# Side-chain changes in an antibody Fv against a Nitrososphaerota sulfurtransferase

The antibody covered a surface of the Nitrososphaerota sulfurtransferase built from helices and their connecting loops, where acidic and basic side chains lay beside exposed backbone and a nonpolar patch. The structures and binding changes described here were all computed rather than measured.

Target sequence: MANKVTSKELRDRKYQYMFVDVREADELEKGKIDGAVHMPLGQLIRKARHDELKDLKRKKICTYCSGGYRGNMAADELNNQGFDAVTIEGGYSAWKDGEETKRDNNSIE

Starting Fv sequence: VH: QVQLVQSGAEVKKPGASVKVSCKAFGYTFTGHYIHWVRQAPGQGLEWVGWINPKDGDTKYAQKFQGRVTMTRDTSISTAYMELSRLRSDDTAVYYCARTGSSDPAAPWDVWGQGTMVTVSS VL: DIQMTQSPSSVSASVGDRVTIACRASQDIVYLINWYQQRPGKAPQLLIYAADKLHSGVPSRFSGSGSGTDFTLTINSLQPEDFATYYCQQGEQGPLTFGGGTKLEIK

This is the structural model for those sequences.
């Protein structure tokens, strides 16, 4: 069971997390979180189960996808394997909305 | 009640186009992807593509690239699939289905009733 | 593309029987597989997702198992409403692909 964190909380602490984008490669064409590592869900699960992600064990990890389904599965798997993982509530869609809302408040209205 | 209601059956001649609608009820339309699949008589399921109603982004199966267009009208919570240059082997029931979340990989938890499209000379 | 091979293509069974349907992926999909039921003349319905998780409202006589490339759907104590066609679908990568279906018929 993975902890979910809001986009707002994550933006306040962005540099404290290693972001892992678990979407398929073509989904990243519409944007991603700056500095996110790309690791599609199946790849992440396989590597975690085969002990191929040891360098991530000492990091706070935030997994995400478009809407949260894959991100939650990724974080749950990582936690079952002894990592410290959370996922973005509402995925990249929620992350983008917070970014756009912030600009709308200040820029065009 | 969460529901997808599709437009009625269509009979078309080869070379024509068809546009099938899929109206959503009882949930936030822009919060779930819509997938389209088809099923020829007596056959299995074949994925056609998806649309993200939030921004209109689409992805199509290679087989249909160039012949299919998926759109939506968020003001009436309706998704559309248009298939052009119809052939007799496009005869099938066309289904829309939503994902269980705003993620395109989530399982498809609500399906429309299907729209029979018959292509005959 | 990931090919999904379902077996058997059809099976005849009686009410009360235990039925097992197999699905094999052409490559490792971990547990990223869904199962759908399609009753005659109806749209498919989600039964199981992520290999073994029952969708809301699905009777407990349905179960799923497997990991990697080999997966099964099991129906315990078959009921009249279970006579339908069953499809597996991989959820690992696009394009999302289905098995060929297994038609479950009353004996």
């Amino acid at each position: 069971m993975a902890n979910k964190v809001t986009s707002k909380e994550l933006r306040d602490r962005k540099y404290q997390y290693m972001f892992v984008d678990v979407r398929e490669a073509d989904e990243l064409e519409k944007g991603k979180i700056d500095g996110a590592v790309h690791m599609p869900l199946g790849q992440l699960i396989r590597k975690a189960r085969h002990d191929e992600l040891k360098d991530l064990k000492r990091k706070k990890i935030c997994t995400y996808c478009s809407g949260g389904y894959r991100g939650n599965m990724a974080a749950d798997e990582l936690n079952n394997q002894g990592f410290d993982a959370v996922t973005i509530e509402g995925g990249y869609s929620a992350w983008k909305d917070g970014e756009e809302t912030k600009r709308d408040n200040n820029s065009i209205e | 009640q969460v529901q997808l209601v599709q437009s009625g059956a269509e009979v078309k001649k080869p070379g024509a186009s068809v546009k099938v609608s899929c109206k959503a009820f009882g949930y936030t339309f822009t919060g779930h992807y819509i997938h389209w699949v088809r099923q020829a008589p007596g056959q299995g399921l074949e994925w056609v593509g998806w649309i993200n109603p939030k921004d209109g982004d689409t992805k199509y199966a290679q087989k249909f690239q160039g012949r299919v267009t998926m759109t939506r009208d968020t003001s009436i919570s309706t998704a559309y699939m248009e298939l052009s240059r119809l052939r007799s082997d496009d005869t099938a029931v066309y289904y829309c289905a939503r994902t269980g979340s705003s993620d395109p990989a989530a399982p498809w938890d609500v399906w429309g009733q299907g729209t029979m499209v018959t292509v005959s000379s | 593309d990931i090919q999904m091979t379902q077996s058997p293509s059809s099976v005849s069974a009686s009410v009360g029987d235990r039925v097992t349907i197999a699905c094999r992926a052409s490559q490792d999909i971990v547990y990223l597989i869904n199962w759908y039921q399609q009753r005659p003349g109806k749209a498919p319905q989600l039964l199981i997702y992520a290999a073994d998780k029952l969708h809301s409202g699905v009777p407990s006589r349905f179960s799923g198992s497997g990991s990697g490339t080999d997966f099964t759907l099991t129906i315990n104590s078959l009921q009249p409403e279970d006579f339908a066609t069953y499809y597996c679908q991989q959820g690992e990568q696009g394009p999302l692909t289905f098995g060929g279906g297994t038609k479950l018929e009353i004996k």

Numbering is sequential along each chain. Antibody residues are marked heavy-chain or light-chain, and all others belong to the target. At the start, the third heavy-chain loop lay across S66, G67, Y69 and R70, while the second reached D26, K30, S93 and D97. The light chain covered L41, I45 and M73 and met the charged E24, R46 and R49.

1. All told, the heavy-chain S102F variant was predicted to bind more strongly than the starting design. The serine had hydrogen-bonded to the G67 backbone. The phenylalanine bonded to G67 through its own backbone and rested against S93 and R103, added packing that probably explained the gain. Heavy-chain S101 acquired a bond to the I108 backbone, although heavy-chain D103 let go of S66 and G67. This design became the running best.

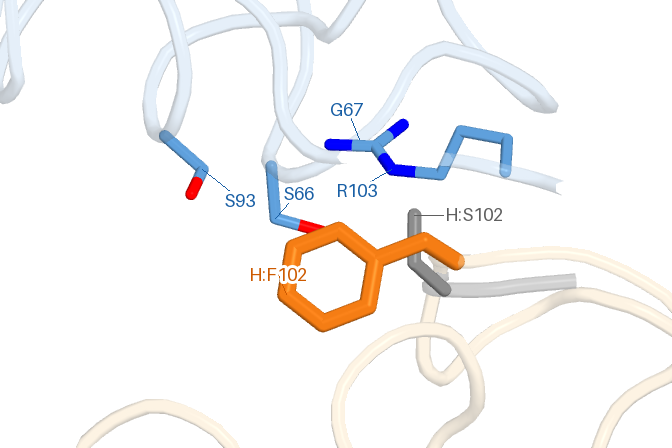
Heavy-chain S102F with target S66, G67, S93 and R103, the old side chain in gray, the new in orange and the target residues in blue. In every panel, a dashed line is a polar contact in that particular model; the discussion ignores those that don't recur across predictions.

2. The heavy-chain A105M variant was expected to bind better than the running best. Both residues lay against R70, but a larger side chain could plausibly cover more of the arginine's hydrocarbon stem. Heavy-chain F102 also gained a backbone hydrogen bond to S66, and heavy-chain D109 met I108. The change was carried forward.

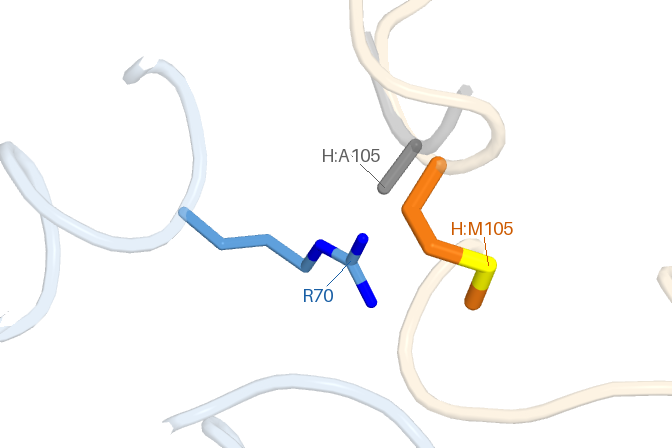
Heavy-chain A105M with target R70.

3. On this prediction, heavy-chain D55Q + heavy-chain P104W + light-chain E92Y weakened binding. The glutamine gave up a salt bridge to K30, and the tyrosine stayed against G42 but lost the bridge to R46. The tryptophan reached E24 and E27, hydrogen-bonding to the latter. Losing the charge pairs may have outweighed these additions, and the design was set aside.

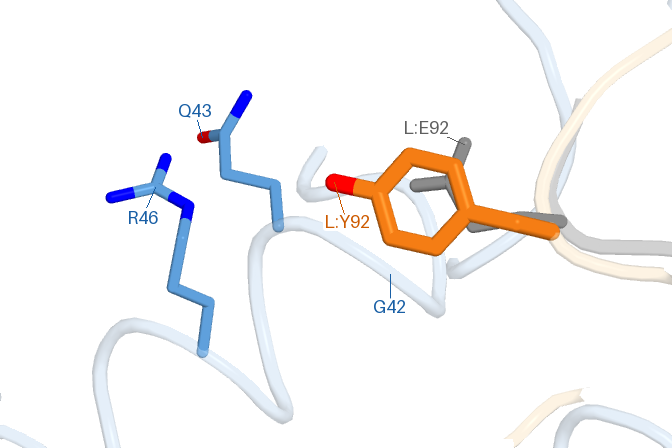
Light-chain E92Y with target G42, Q43 and R46.

4. For heavy-chain Y33F + light-chain G91A + light-chain G94S, predicted affinity improved on the running best. The serine kept the glycine's backbone hydrogen bond to E24 and added one from its hydroxyl, while heavy-chain K59 formed a salt bridge with the same glutamate. Neither the phenylalanine nor the alanine touched the target consistently. Better pairing with E24 was a plausible cause, but no change was tested alone. All three were carried forward.

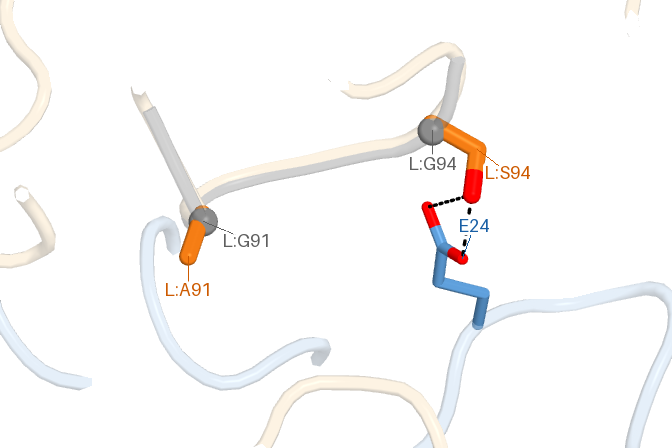
Light-chain G94S + light-chain G91A with target E24.

5. The computed effect of heavy-chain F102S + heavy-chain M105A + light-chain L32I on binding was unfavorable. The serine still bonded to G67 but lost the phenylalanine's packing against G67 and S93. The alanine remained on R70, and the isoleucine on L41 and M73. Undoing the changes of designs 1 and 2 probably accounted for the decline, and the running best stood.

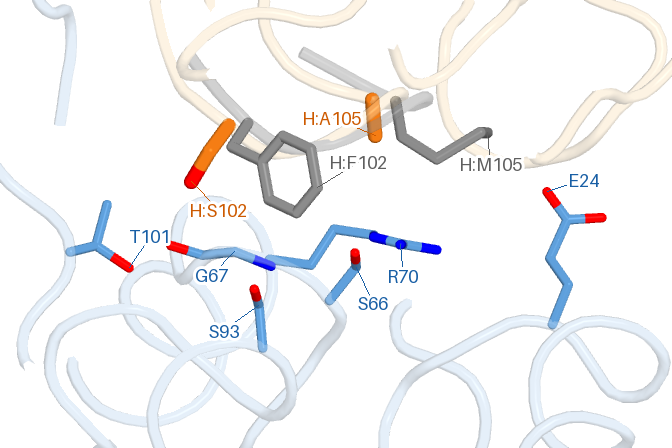
Heavy-chain F102S + heavy-chain M105A with target E24, S66, G67, R70, S93 and T101.

6. Overall, the light-chain E92D variant was predicted to bind much like the running best. The shorter acid lost contact with G42 but preserved the salt bridge to R46, suggesting that either length could deliver the charge. The glutamate was retained.

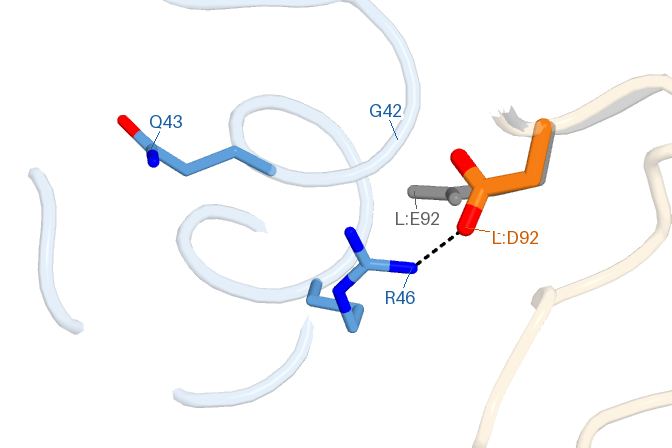
Light-chain E92D with target G42, Q43 and R46.

7. The heavy-chain D57G + heavy-chain G100D + heavy-chain F102S variant was expected to bind far worse. The first change removed a salt bridge to K30, the second a backbone hydrogen bond to I108, and the third the packing against G67 and S93. Heavy-chain S101 and heavy-chain P107 also parted from I108. Glycine permits backbone shapes that other residues resist, so replacing heavy-chain G100 may have distorted the loop, though its share was not isolated. None of the changes was kept.

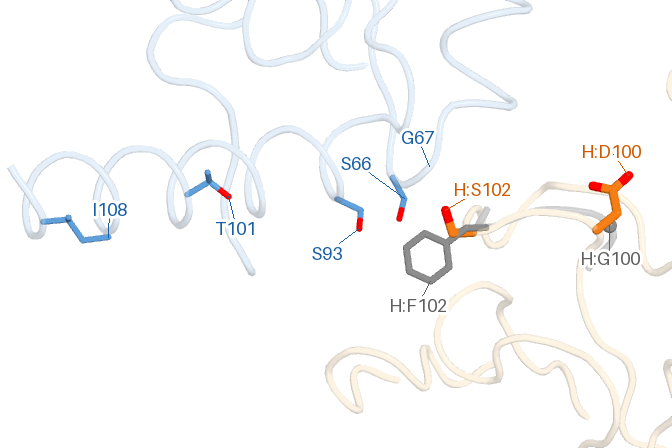
Heavy-chain F102S + heavy-chain G100D with target S66, G67, S93, T101 and I108.

8. As modelled, light-chain D28N left binding about the same. Both residues leaned on R46 and hydrogen-bonded to it through their backbone, contacts that need no negative charge. The running best was unchanged.

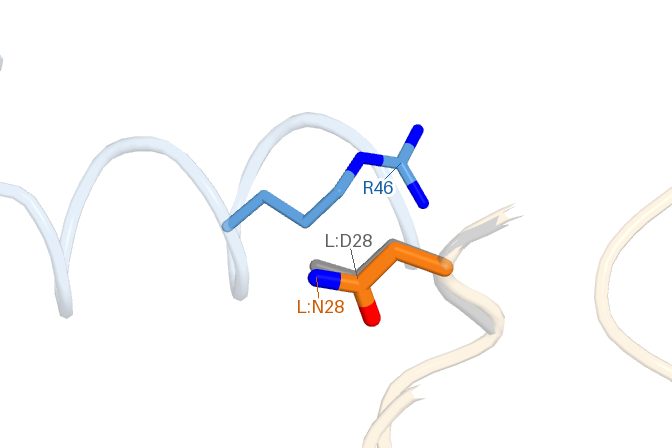
Light-chain D28N with target R46.

9. With heavy-chain P107L, predicted affinity declined. The proline had nestled against Y69 and I108, whereas the leucine only grazed Y69. Heavy-chain G100 and heavy-chain S101 also lost their hydrogen bonds to I108, suggesting that the rigid ring helped position the loop. The proline stayed.

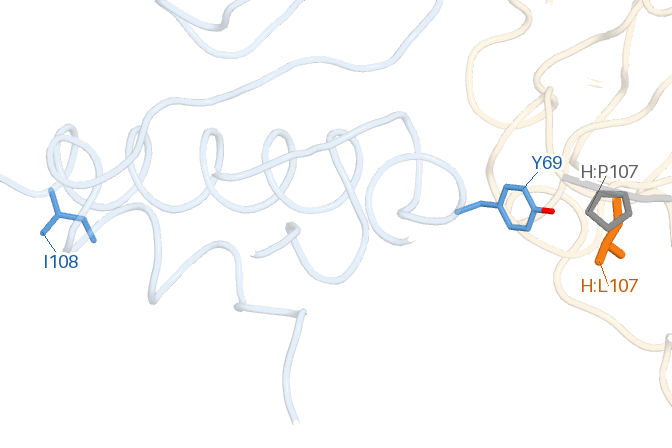
Heavy-chain P107L with target Y69 and I108.

10. Heavy-chain P104E + light-chain D28E + light-chain A50T had a strongly unfavorable effect on computed binding. Where the proline had simply touched R70, the glutamate added a salt bridge to it and a hydrogen bond to S66, but came close to the like-charged E27. Light-chain E28 kept the R46 contacts and the threonine bonded to Y69, while light-chain contacts with R49 were lost elsewhere. Repulsion and a looser loop may have outweighed the new bonds. The design was dropped.

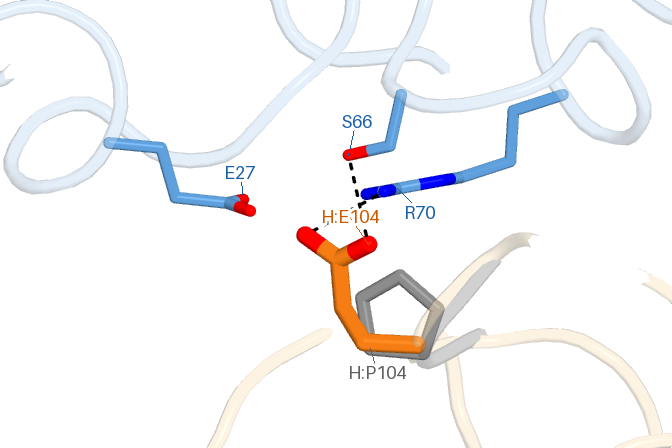
Heavy-chain P104E with target E27, S66 and R70.

11. All told, the light-chain L32F variant was predicted to bind more weakly. The ring kept the leucine's contacts with L41 and M73 and reached I45, but light-chain Y31 lost I45 and R49, and light-chain S67 lost its bond to R49. The extra bulk apparently displaced its neighbor, and the leucine was retained.

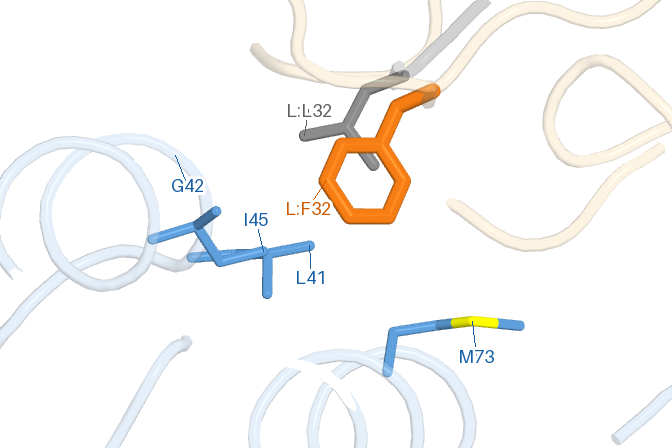
Light-chain L32F with target L41, G42, I45 and M73.

12. The heavy-chain D57W variant was expected to bind about as well as the running best. The tryptophan lay against K30 without the aspartate's salt bridge, while heavy-chain D55 paired with that lysine, perhaps compensating. The change was not adopted.

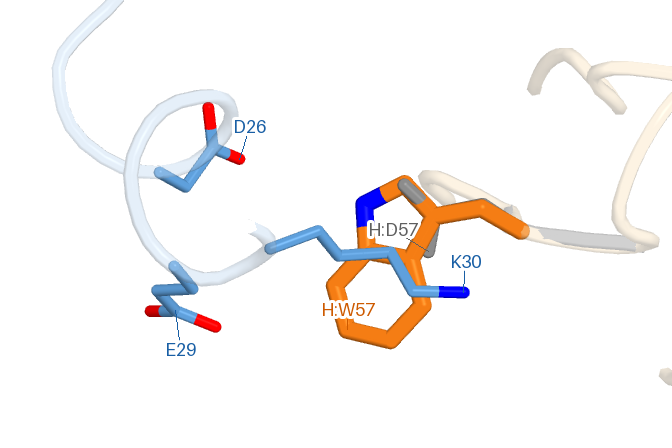
Heavy-chain D57W with target D26, E29 and K30.

13. On this prediction, heavy-chain A106G made little difference to binding. Removing the methyl group nearly ended the contact with Y69, but heavy-chain D103 bonded to the R70 backbone and heavy-chain M105 reached E24, possibly offsetting the loss. The alanine stayed.

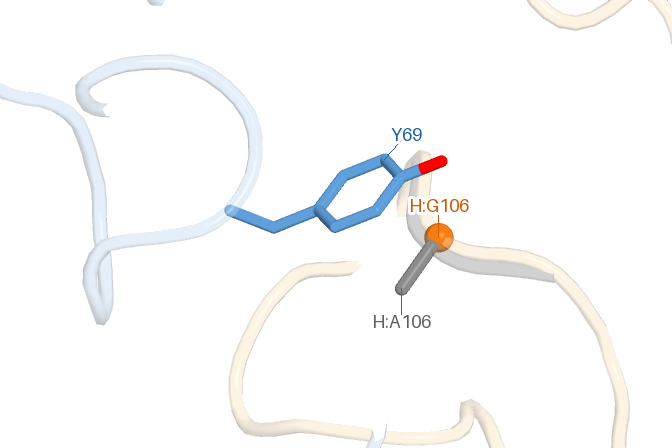
Heavy-chain A106G with target Y69.

14. For heavy-chain T99D + heavy-chain P104S + heavy-chain M105Y, predicted affinity fell below the running best. Neither the threonine nor the aspartate made lasting target contact. The serine lost the proline's hold on R70, while the tyrosine kept the methionine's and added E24. Heavy-chain K59 lost its bridge to E24, and heavy-chain S101 its bond to I108. A change in loop shape may have been responsible, and the design was set aside.

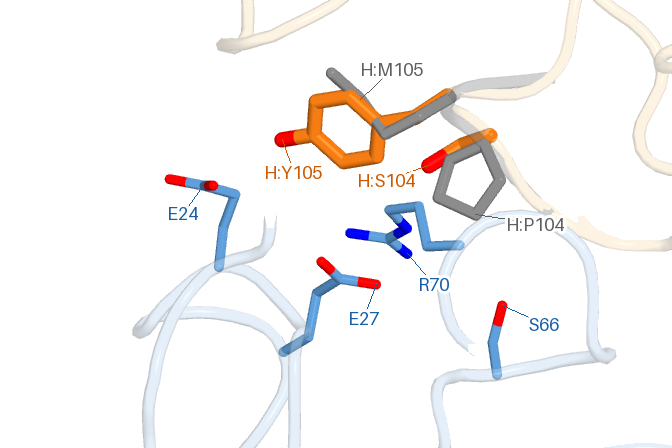
Heavy-chain M105Y + heavy-chain P104S with target E24, E27, S66 and R70.

15. The computed effect of heavy-chain D103Y + light-chain E92Q + light-chain S94N on binding was severely unfavorable. The original residues had supplied, respectively, salt bridges to R70 and R46 and hydrogen bonds to E24. The antibody now took a different pose, with the tyrosine against R13 and Q16 and neither amide steadily engaged. Together, those polar contacts had probably fixed its orientation. The running best stood.

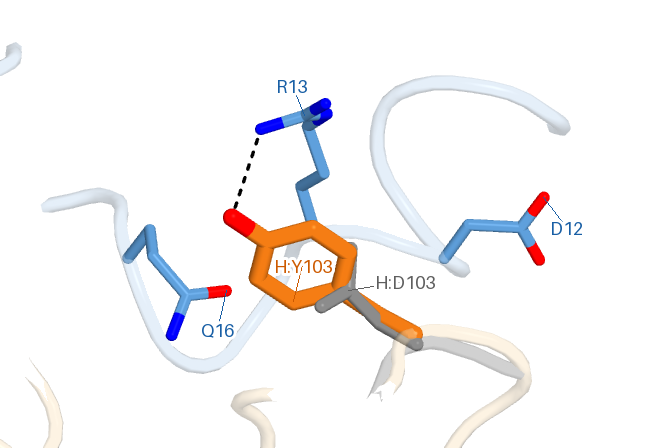
Heavy-chain D103Y with target D12, R13 and Q16, the old binder laid onto the new pose.

16. Overall, the heavy-chain M105Y variant was predicted to bind with little change in strength. The tyrosine covered R70, as the methionine had, and reached E24, though the heavy-chain K59 bridge and light-chain S94 backbone bond to E24 disappeared. The decline in design 14 therefore likely involved one or both of its other changes. The methionine was kept.

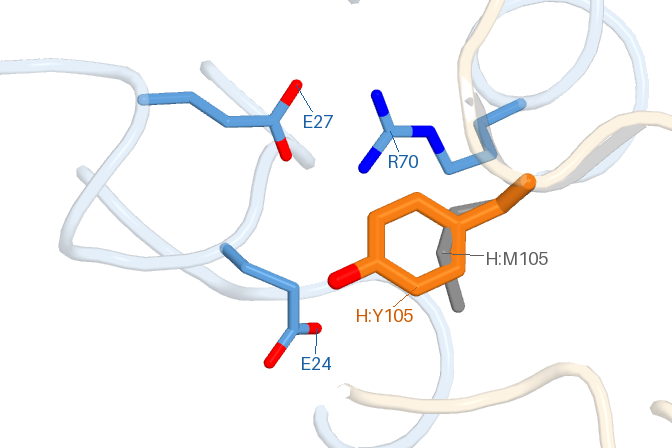
Heavy-chain M105Y with target E24, E27 and R70.

17. The light-chain L32A variant was expected to bind far worse. The alanine touched M73 but no longer reached L41, and light-chain Y31 came away from I45 and R49. New polar contacts elsewhere evidently did not compensate. Taken with design 11, this suggested that the nonpolar patch suited a side chain of intermediate size, and the leucine remained.

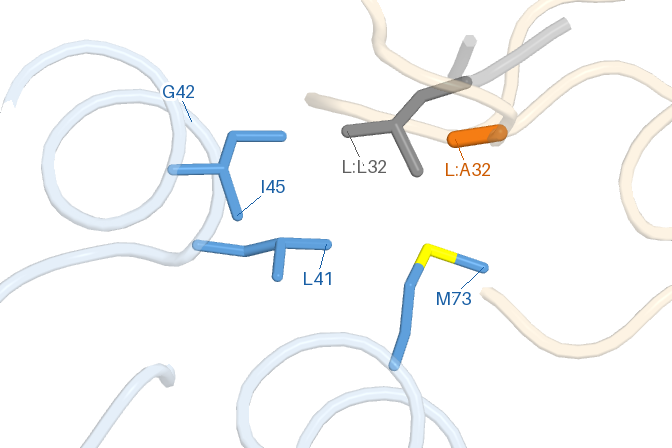
Light-chain L32A with target L41, G42, I45 and M73.

18. As modelled, heavy-chain Y27N left binding essentially unchanged. Both residues only brushed D104. Heavy-chain H32 lost its hydrogen bond to that aspartate, which suggested that the bond contributed little. The change was not carried forward.

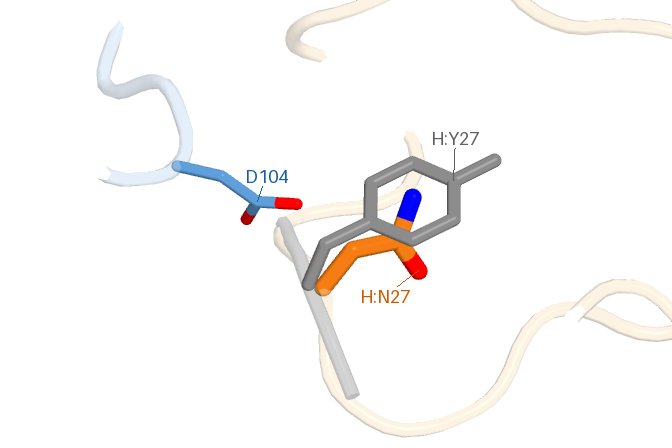
Heavy-chain Y27N with target D104.

Design 4 was the best overall, carrying heavy-chain Y33F + S102F + A105M and light-chain G91A + G94S. It was predicted to bind far better than the starting design, and its interface was modelled with confidence.

Final Fv sequence: VH: QVQLVQSGAEVKKPGASVKVSCKAFGYTFTGHFIHWVRQAPGQGLEWVGWINPKDGDTKYAQKFQGRVTMTRDTSISTAYMELSRLRSDDTAVYYCARTGSFDPMAPWDVWGQGTMVTVSS VL: DIQMTQSPSSVSASVGDRVTIACRASQDIVYLINWYQQRPGKAPQLLIYAADKLHSGVPSRFSGSGSGTDFTLTINSLQPEDFATYYCQQAEQSPLTFGGGTKLEIK

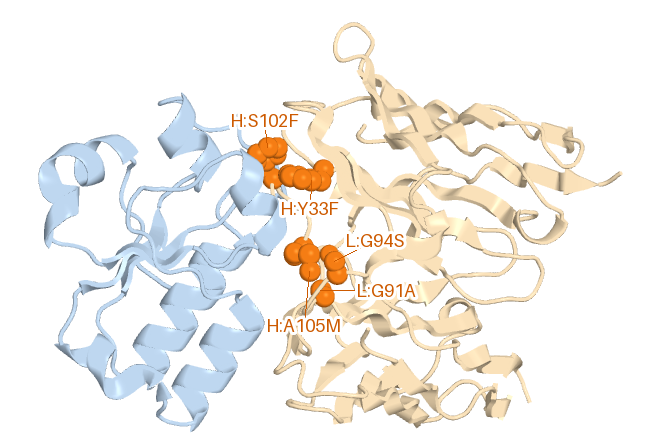
The whole final complex, with the target in pale blue, the binder in pale orange and the side chains that differ from the start as orange spheres.

The predictions favored a third heavy-chain loop fitted closely to the target, with phenylalanine at heavy-chain 102 against G67 and S93, a large side chain such as methionine or tyrosine at heavy-chain 105 over R70, and proline at heavy-chain 107 against Y69 and I108. At light-chain 32, facing L41 and M73, they preferred leucine to phenylalanine and greatly preferred it to alanine.

Evidence from combined changes, which was less certain, favored acids at heavy-chain 103 and light-chain 92 for R70 and R46, serine at light-chain 94 for E24, and keeping heavy-chain G100 and heavy-chain P104. Heavy-chain positions 27, 57 and 106 and light-chain position 28 tolerated the single changes tried. The predictions argued against disturbing the loop's contacts with I108, removing several polar anchors at once and, more tentatively, placing an acid beside E27.